A nanobody against glycerol-3-phosphate cytidylyltransferase

The starting design is a 117-residue nanobody, modelled against a helix-and-strand patch of glycerol-3-phosphate cytidylyltransferase. The structures and binding effects described here are all computed, and none has been measured.

Target sequence: MKIGVYPMVADILHTVHVIAIEEAKKQCDYLIVALHCCPNYKNPVQTIYERYMQLRAIKYVDEVIPYENINDVENMLRSLCFDIYFLGEDYKDKDWECRDVVVGLGKEIVYLSRQHIYSSTNLKKRIVSHQVGE

Starting binder: EVQLVESGGGLVQPGGSLRLSCAASGGTISNSRMGWFRQAPGKEREFVAAIMVIGDRTAYADSVKGRFTISADNSKNTAYLQMNSLKPEDTAVYYCAKLRFLGKFDWGQGTLVTVSS

Folding the sequences together gives this model.
Amino acid sequence: MKIGVYPMVADILHTVHVIAIEEAKKQCDYLIVALHCCPNYKNPVQTIYERYMQLRAIKYVDEVIPYENINDVENMLRSLCFDIYFLGEDYKDKDWECRDVVVGLGKEIVYLSRQHIYSSTNLKKRIVSHQVGE
Amino acid sequence: EVQLVESGGGLVQPGGSLRLSCAASGGTISNSRMGWFRQAPGKEREFVAAIMVIGDRTAYADSVKGRFTISADNSKNTAYLQMNSLKPEDTAVYYCAKLRFLGKFDWGQGTLVTVSS
């Protein structure tokens, strides 16, 4: 059984998230979404509970595990018994969160293509434009 | 919150074997990730082994691979650590852990393992 881990914030879950999750699931047998509770670089609109409930409803997601901070995530990752770590392609040349832990564990790292025009930013713009236009 | 009680620690000679037990109460381990960590005097707590109970998947620190085996018995609500070919550097307090929400762990109180001639 090949176990994958995919960290994400998943604020306002929509099409781009589902496509990326499906692509990850094609490459493993059991997909864990590691849900970042309180990212330092973002201010999520939805609560952790709202984001958790949305993710667990996606048929490609086998488990959702929330985490709060970097200290917790290292021990959590060591305990997940995973084989493959997924990231968006944008992270390929960056020093992403937990990189040292994942590399030190010798796990496969897969960068998922980000080729979709429907981003959270564009969705927010569309919502605002719809309200004004009515 | 789950209560974890470790047992089976003691004094053992190098090359010997010891089996640690971690009995859980106040919750089941059947859908859990259980782990063992250890802390030697003057050192940071370090990862030893983990098991995904439902999938029977395990992970080990490099320093213990091939010598230690983690397992779980759902009917007894207990996790185990079989330690073989023990070395003096394995001397530590061993802690059982259960992964819970938000990446936190429930921790046991620890059991001392001393490997000495």

Numbering runs sequentially along each chain, without an antibody scheme. The binder's CDR2 lies beside the target's N-terminus, with Met52 on target Tyr30, Ala50 on Ser79, Ala59 on Cys81, and Arg57 paired with Asp83. From CDR1, Arg33 forms a salt bridge with target Glu63. In CDR3, Leu102 and Gly103 make backbone hydrogen bonds to target Pro66, Lys104 pairs with Glu68 and Asp72, and Leu99 rests on Met76. The binder's Phe37, Phe47 and Phe105 cover a target helix at Asn75, Arg78 and Ser79.

Each mutant is made from the best design so far, the reference, and compared with it. Substitutions are always in the binder.

(1) Modeling suggests that, upon Leu102→Ile, the binder keeps about the same affinity. This CDR3 leucine packs on target Glu68 and makes backbone hydrogen bonds with it and Pro66. Isoleucine keeps the Pro66 bond and lies instead against Ala34, Ile65, Tyr67 and Met76, while binder Ala59 leaves target Cys81. The new hydrophobic packing probably just offsets the losses, and the reference stays.

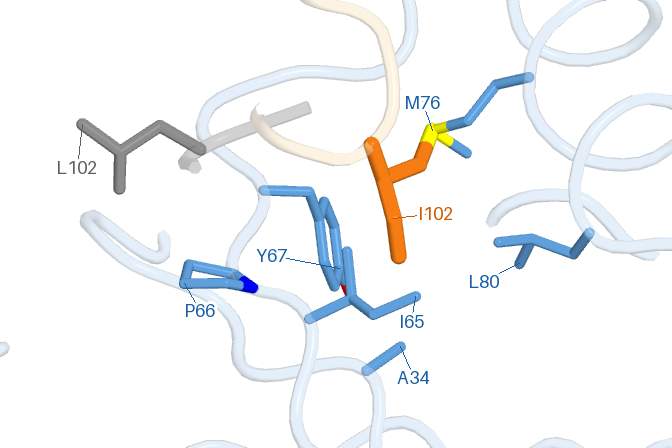
Leu102→Ile near target Ile65, Pro66, Tyr67 and Met76, with the old binder laid onto the new pose, the old side chain gray, the new one orange and target residues blue. These views use one predicted model apiece and draw its polar contacts as dashes; only those that persist from model to model count as bonds in the text.

(2) Our model suggests that Met52→Glu severely hinders recognition of the target. The CDR2 methionine lies on target Tyr30, whereas the mutant cannot be placed reliably. A carboxylate is presumably costly to bury against an aromatic ring, especially on so acidic a surface. Met52 is kept.

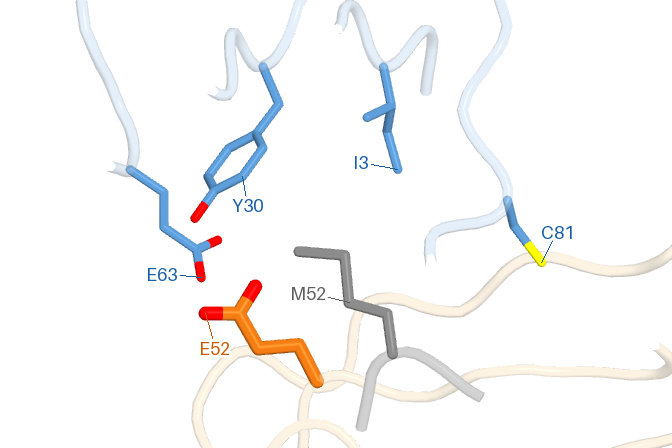
Met52→Glu, with target Ile3, Tyr30, Glu63 and Cys81.

(3) Put simply, Arg57→Tyr is predicted to make the binder stick less tightly. Besides pairing with target Asp83, the arginine packs on Ile3 and hydrogen-bonds to the backbone of Met1 and Cys81. The mutant's position on the target is uncertain, but tyrosine cannot form that salt bridge, a likely reason for the loss. The reference is unchanged.

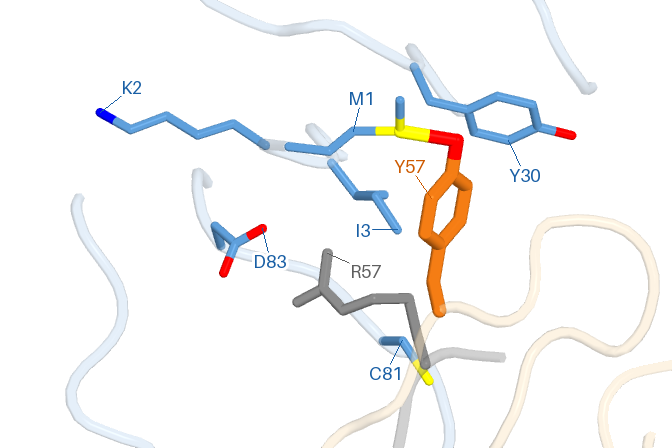
Arg57→Tyr, with target Met1, Ile3, Cys81 and Asp83.

(4) As for Gly103→Tyr, it leaves predicted affinity about where it is. The glycine's backbone hydrogen bond to target Pro66 gives way to packing on Ile65, Tyr67, Ile70 and Met76. Elsewhere, binder Met52 reaches target Cys81, but Arg57 loses its bond to that residue, Leu99 leaves Met76, and Phe105 leaves Asn75. There seems to be room for a ring, at the price of other contacts. Gly103 stays.

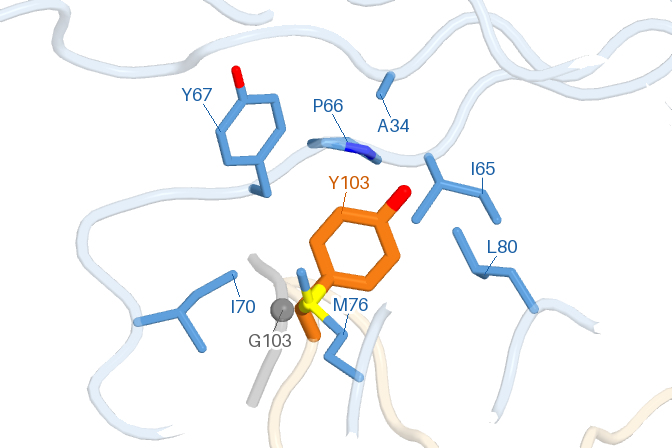
Gly103→Tyr, with target Ile65, Pro66, Tyr67, Ile70 and Met76.

(5) Modeling suggests that, upon Gly55→Phe, the binder gains affinity. The CDR2 glycine only grazes target Met1, while phenylalanine packs on both Met1 and Tyr30. A ring suits methionine and tyrosine well, and it probably buries nonpolar surface that glycine leaves exposed. This mutant becomes the reference.

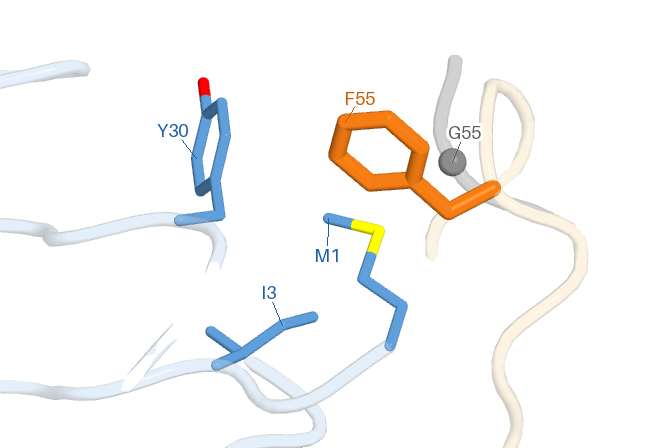
Gly55→Phe, with target Met1, Ile3 and Tyr30.

(6) Our model suggests that Arg33→Tyr, Phe55→Ile and Leu102→Phe together have little effect on recognition. Tyr33 trades the salt bridge with target Glu63 for a hydrogen bond, keeps Leu80, and adds packing on Glu63 and Ile65. Ile55 holds target Met1 but loses Tyr30. Phe102 keeps the leucine's contact with target Glu68, adds Cys37 and Pro66, and makes a backbone bond to Pro66. Gains and losses may cancel, though they cannot be separated here. None of the three is carried forward.

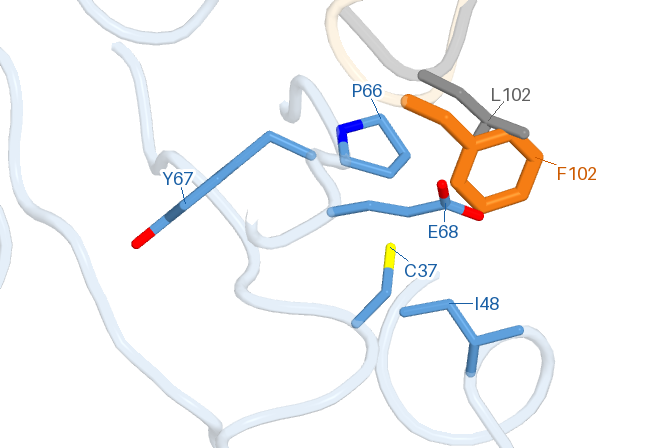
Leu102→Phe, with target Cys37, Pro66, Tyr67 and Glu68.

(7) Put simply, combining Ile51→Phe, Phe55→Ile and Leu99→Lys is predicted to make the binder stick far less tightly. In the reference, Ile51 just brushes target Cys81, Phe55 covers Met1 and Tyr30, and Leu99 sits on Met76. The mutant has no dependable bound model. A charge against Met76 or crowding within CDR2 could be responsible, but neither is tested alone. The set is dropped.

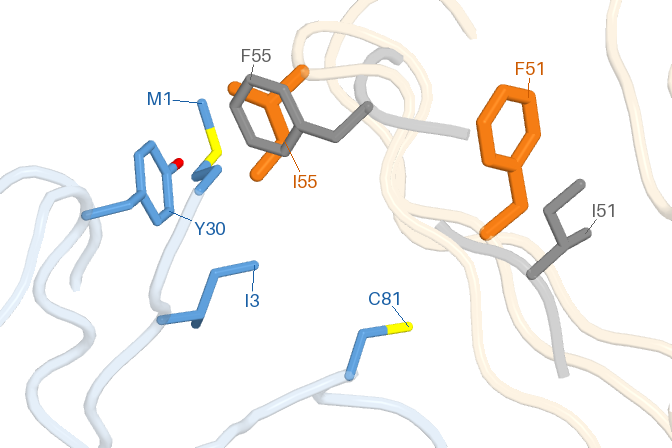
Phe55→Ile and Ile51→Phe, with target Met1, Ile3, Tyr30 and Cys81.

(8) As for Ala50→Tyr, it sharply weakens predicted affinity. The alanine's methyl group, at the base of CDR2, packs directly on target Ser79, and with tyrosine there the binder finds no convincing placement. The likeliest reading is that the two surfaces are too close here to admit a ring. Ala50 remains.

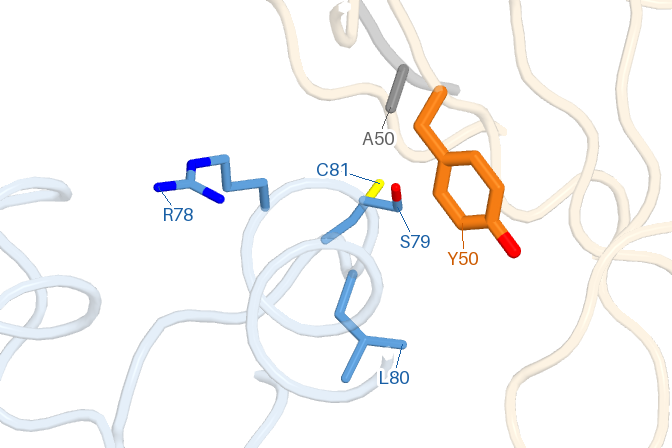
Ala50→Tyr, with target Arg78, Ser79, Leu80 and Cys81.

(9) Modeling suggests that, upon Arg57→Lys, the binder's affinity rises. Lysine keeps the salt bridge with target Asp83, the hydrogen bond to the Met1 backbone and the packing on Ile3 and Cys81, giving up only the bond to the Cys81 backbone. The contacts do not explain the gain, although the slimmer cation may fit more easily. The reference now carries Phe55 and Lys57.

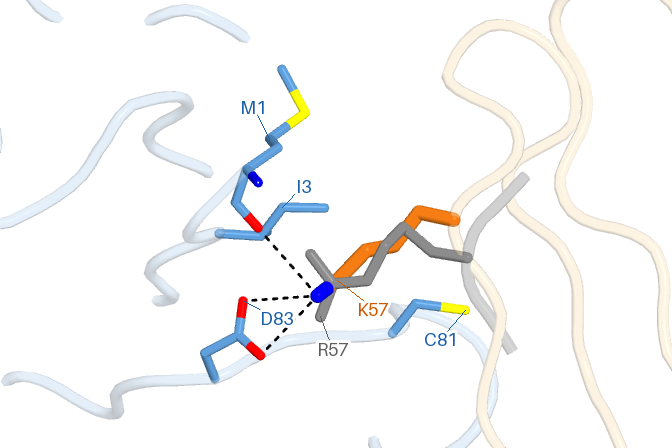
Arg57→Lys, with target Met1, Ile3, Cys81 and Asp83.

(10) Our model suggests that Ala50→Asp, Ile51→Trp and Leu102→Ile together greatly hinder recognition. The original residues contact target Ser79, Cys81 (marginally), and Pro66 and Glu68, respectively, but the mutant's pose is too uncertain to read. Ile102 alone is tolerated in mutant 1, so suspicion falls on the charge introduced against Ser79 or the bulk at 51. The reference stands.

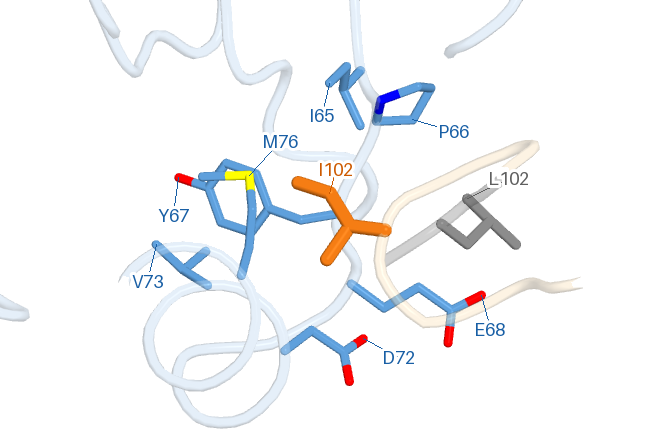
Leu102→Ile, with target Ile65, Pro66, Tyr67, Glu68 and Met76.

(11) Put simply, Phe55→Ala is expected to make the binder stick less tightly. Alanine still touches target Met1 but no longer reaches Tyr30. This mirrors mutant 5 and supports the inference that a large side chain spanning both target residues is what helps. Phe55 is retained.

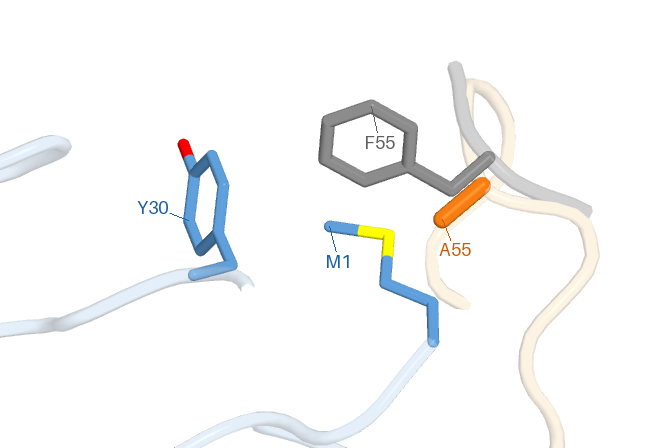
Phe55→Ala, with target Met1 and Tyr30.

(12) As for Gly103→Asp, it weakens predicted affinity. In the current reference, the glycine makes only glancing contact with target Pro66, Tyr67 and Met76. Aspartate packs on Tyr67 and hydrogen-bonds to the Asn69 backbone. Since tyrosine is tolerated here, size is an unlikely cause; a negative charge near target Glu68 and Asp72 may cost more than the new bond returns. The glycine is kept.

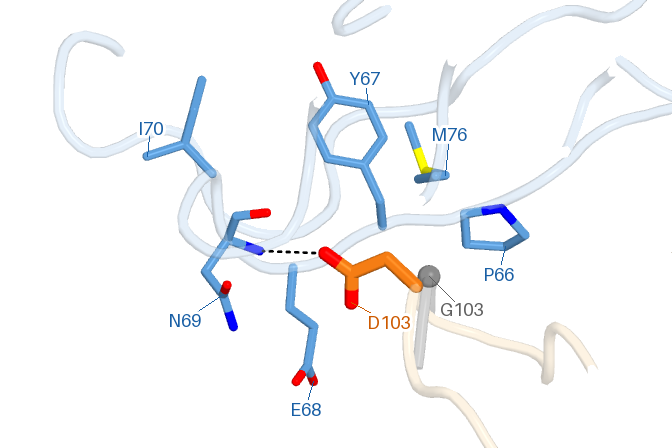
Gly103→Asp, with target Tyr67, Glu68, Asn69 and Met76.

(13) Modeling suggests that, upon Thr58→Ser, the binder essentially retains its affinity. Both side chains merely skim target Cys81 from CDR2, so the threonine's extra methyl group appears to contribute little. The reference keeps Thr58.

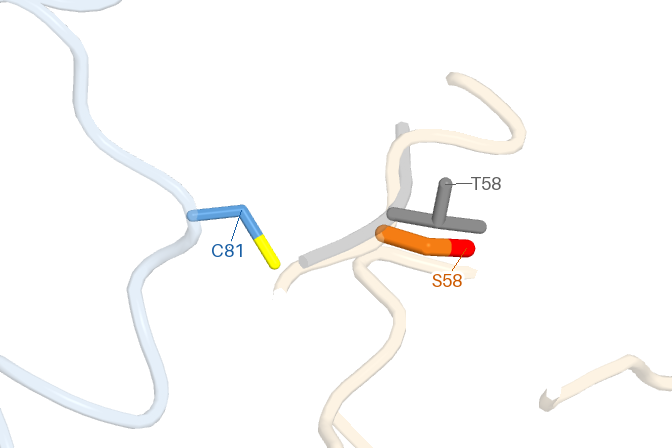
Thr58→Ser, with target Cys81.

(14) Our model suggests that Lys57→Leu strongly hinders recognition. Leucine packs on target Met1 and Ile3, but the Asp83 salt bridge, the Met1 hydrogen bond and the Cys81 contact disappear. Binder Phe47 gains target Ser79, while Leu102 comes off Glu68. Taken with the tyrosine mutant, this argues that position 57 needs a positive charge, for which hydrophobic packing is no replacement. Lys57 stays.

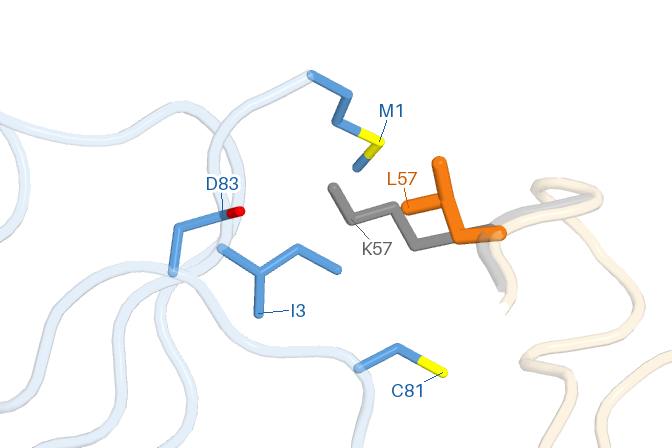
Lys57→Leu, with target Met1, Ile3, Cys81 and Asp83.

(15) Put simply, the combination of Arg33→Gln, Phe55→Ser and Thr58→Ser is predicted to make the binder stick much less tightly. Gln33 keeps target Leu80 but loses the Glu63 salt bridge, and Ser55 keeps Met1 but loses Tyr30. A new contact from binder Phe101 to target Tyr52 does not make up for them. Ser58 still only skims target Cys81 and is neutral alone, so the other two substitutions are the probable causes. All three are discarded.

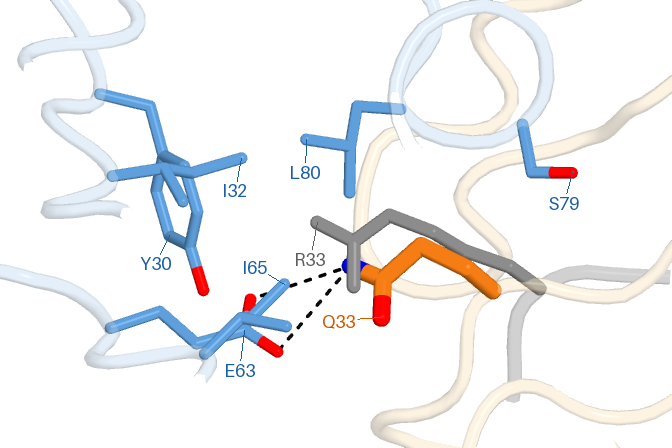
Arg33→Gln, with target Glu63, Ile65 and Leu80.

(16) As for Ile51→Phe, Leu99→Trp and Gly103→Ile, together they greatly weaken predicted affinity. Phe51 remains at the margin of target Cys81, Trp99 adds Ile65 to the leucine's Met76 contact, and Ile103 presses on Pro66, Tyr67 and Met76. However, binder Leu102 loses its backbone bond to target Pro66 and its packing on Glu68. The added bulk may displace CDR3, though Phe51 could also be at fault. The reference is unchanged.

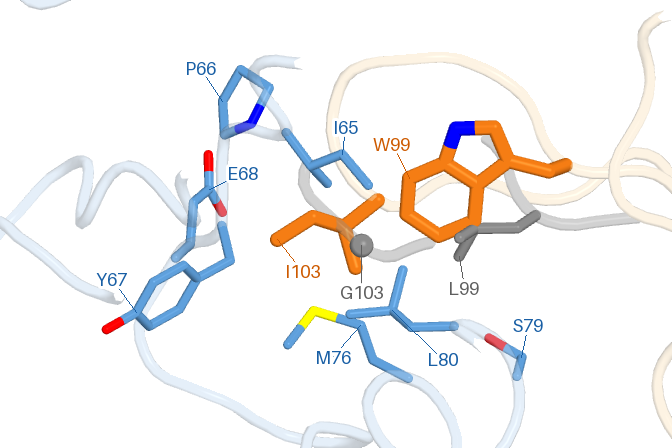
Gly103→Ile and Leu99→Trp, with target Ile65, Pro66, Tyr67 and Met76.

(17) Modeling suggests that, upon Ser32→Ala, Arg33→Tyr and Arg100→Gly, the binder gains affinity. Tyr33 replaces the salt bridge to target Glu63 with a hydrogen bond and extends its packing from Leu80 to Ile32, Glu63 and Ile65. Binder Met52 picks up target Ile3 and Cys81, while Phe101 loses its packing on Pro66 and Leu102 its backbone bond there. Binder positions 32 and 100 make no lasting contact before or after, but could alter the shape of their loops. Tyr33 is a plausible contributor, yet it is never tested alone, so the credit belongs to the set, which is carried forward.

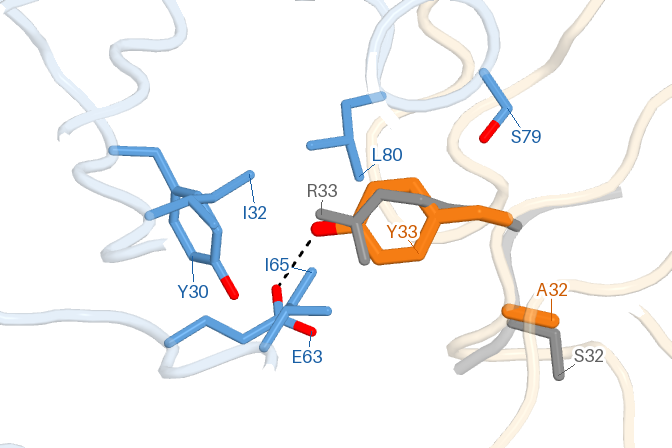
Arg33→Tyr and Ser32→Ala, with target Ile32, Glu63, Ile65 and Leu80.

This last mutant is the best design overall. It differs from the start by Ser32→Ala, Arg33→Tyr, Gly55→Phe, Arg57→Lys and Arg100→Gly. Its interface is modelled with confidence, and its predicted binding is far better than that of the starting design.

Final binder: EVQLVESGGGLVQPGGSLRLSCAASGGTISNAYMGWFRQAPGKEREFVAAIMVIFDKTAYADSVKGRFTISADNSKNTAYLQMNSLKPEDTAVYYCAKLGFLGKFDWGQGTLVTVSS

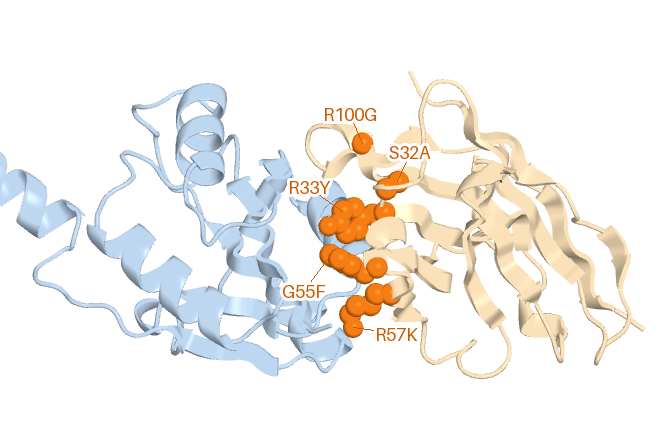
The final complex, with the target pale blue, the binder pale orange and the side chains that differ from the start as orange spheres.

For this target, the predictions favor nonpolar packing supported by well-placed positive charges. The clearest preferences lie in CDR2: a cation at 57 for target Asp83, with lysine ahead of arginine; a large hydrophobic residue at 55, with phenylalanine spanning Met1 and Tyr30; methionine at 52, also on Tyr30; and a small alanine at 50 against Ser79. At binder position 33, the better designs engage target Glu63 and Leu80, with tyrosine also covering Ile32 and Ile65.

In CDR3, the favored design keeps Leu99 on target Ile65 and Met76, a hydrophobic residue at 102, and Gly103 bonded to the Pro66 backbone. Binder Lys104, paired with target Glu68 and Asp72, and the phenylalanines at 37, 47 and 105 along the helix complete the interface, though none of these is varied.

The predictions disfavor acidic residues at binder positions 52 and 103, a ring at 50, a small residue at 55, and loss of the charge at 57. Bulky residues at 51 and replacements for Leu99 appear only in poorly faring combinations, so they warrant caution. Extra contacts alone are a weak guide, particularly in CDR3, where new packing often comes at the expense of existing contacts.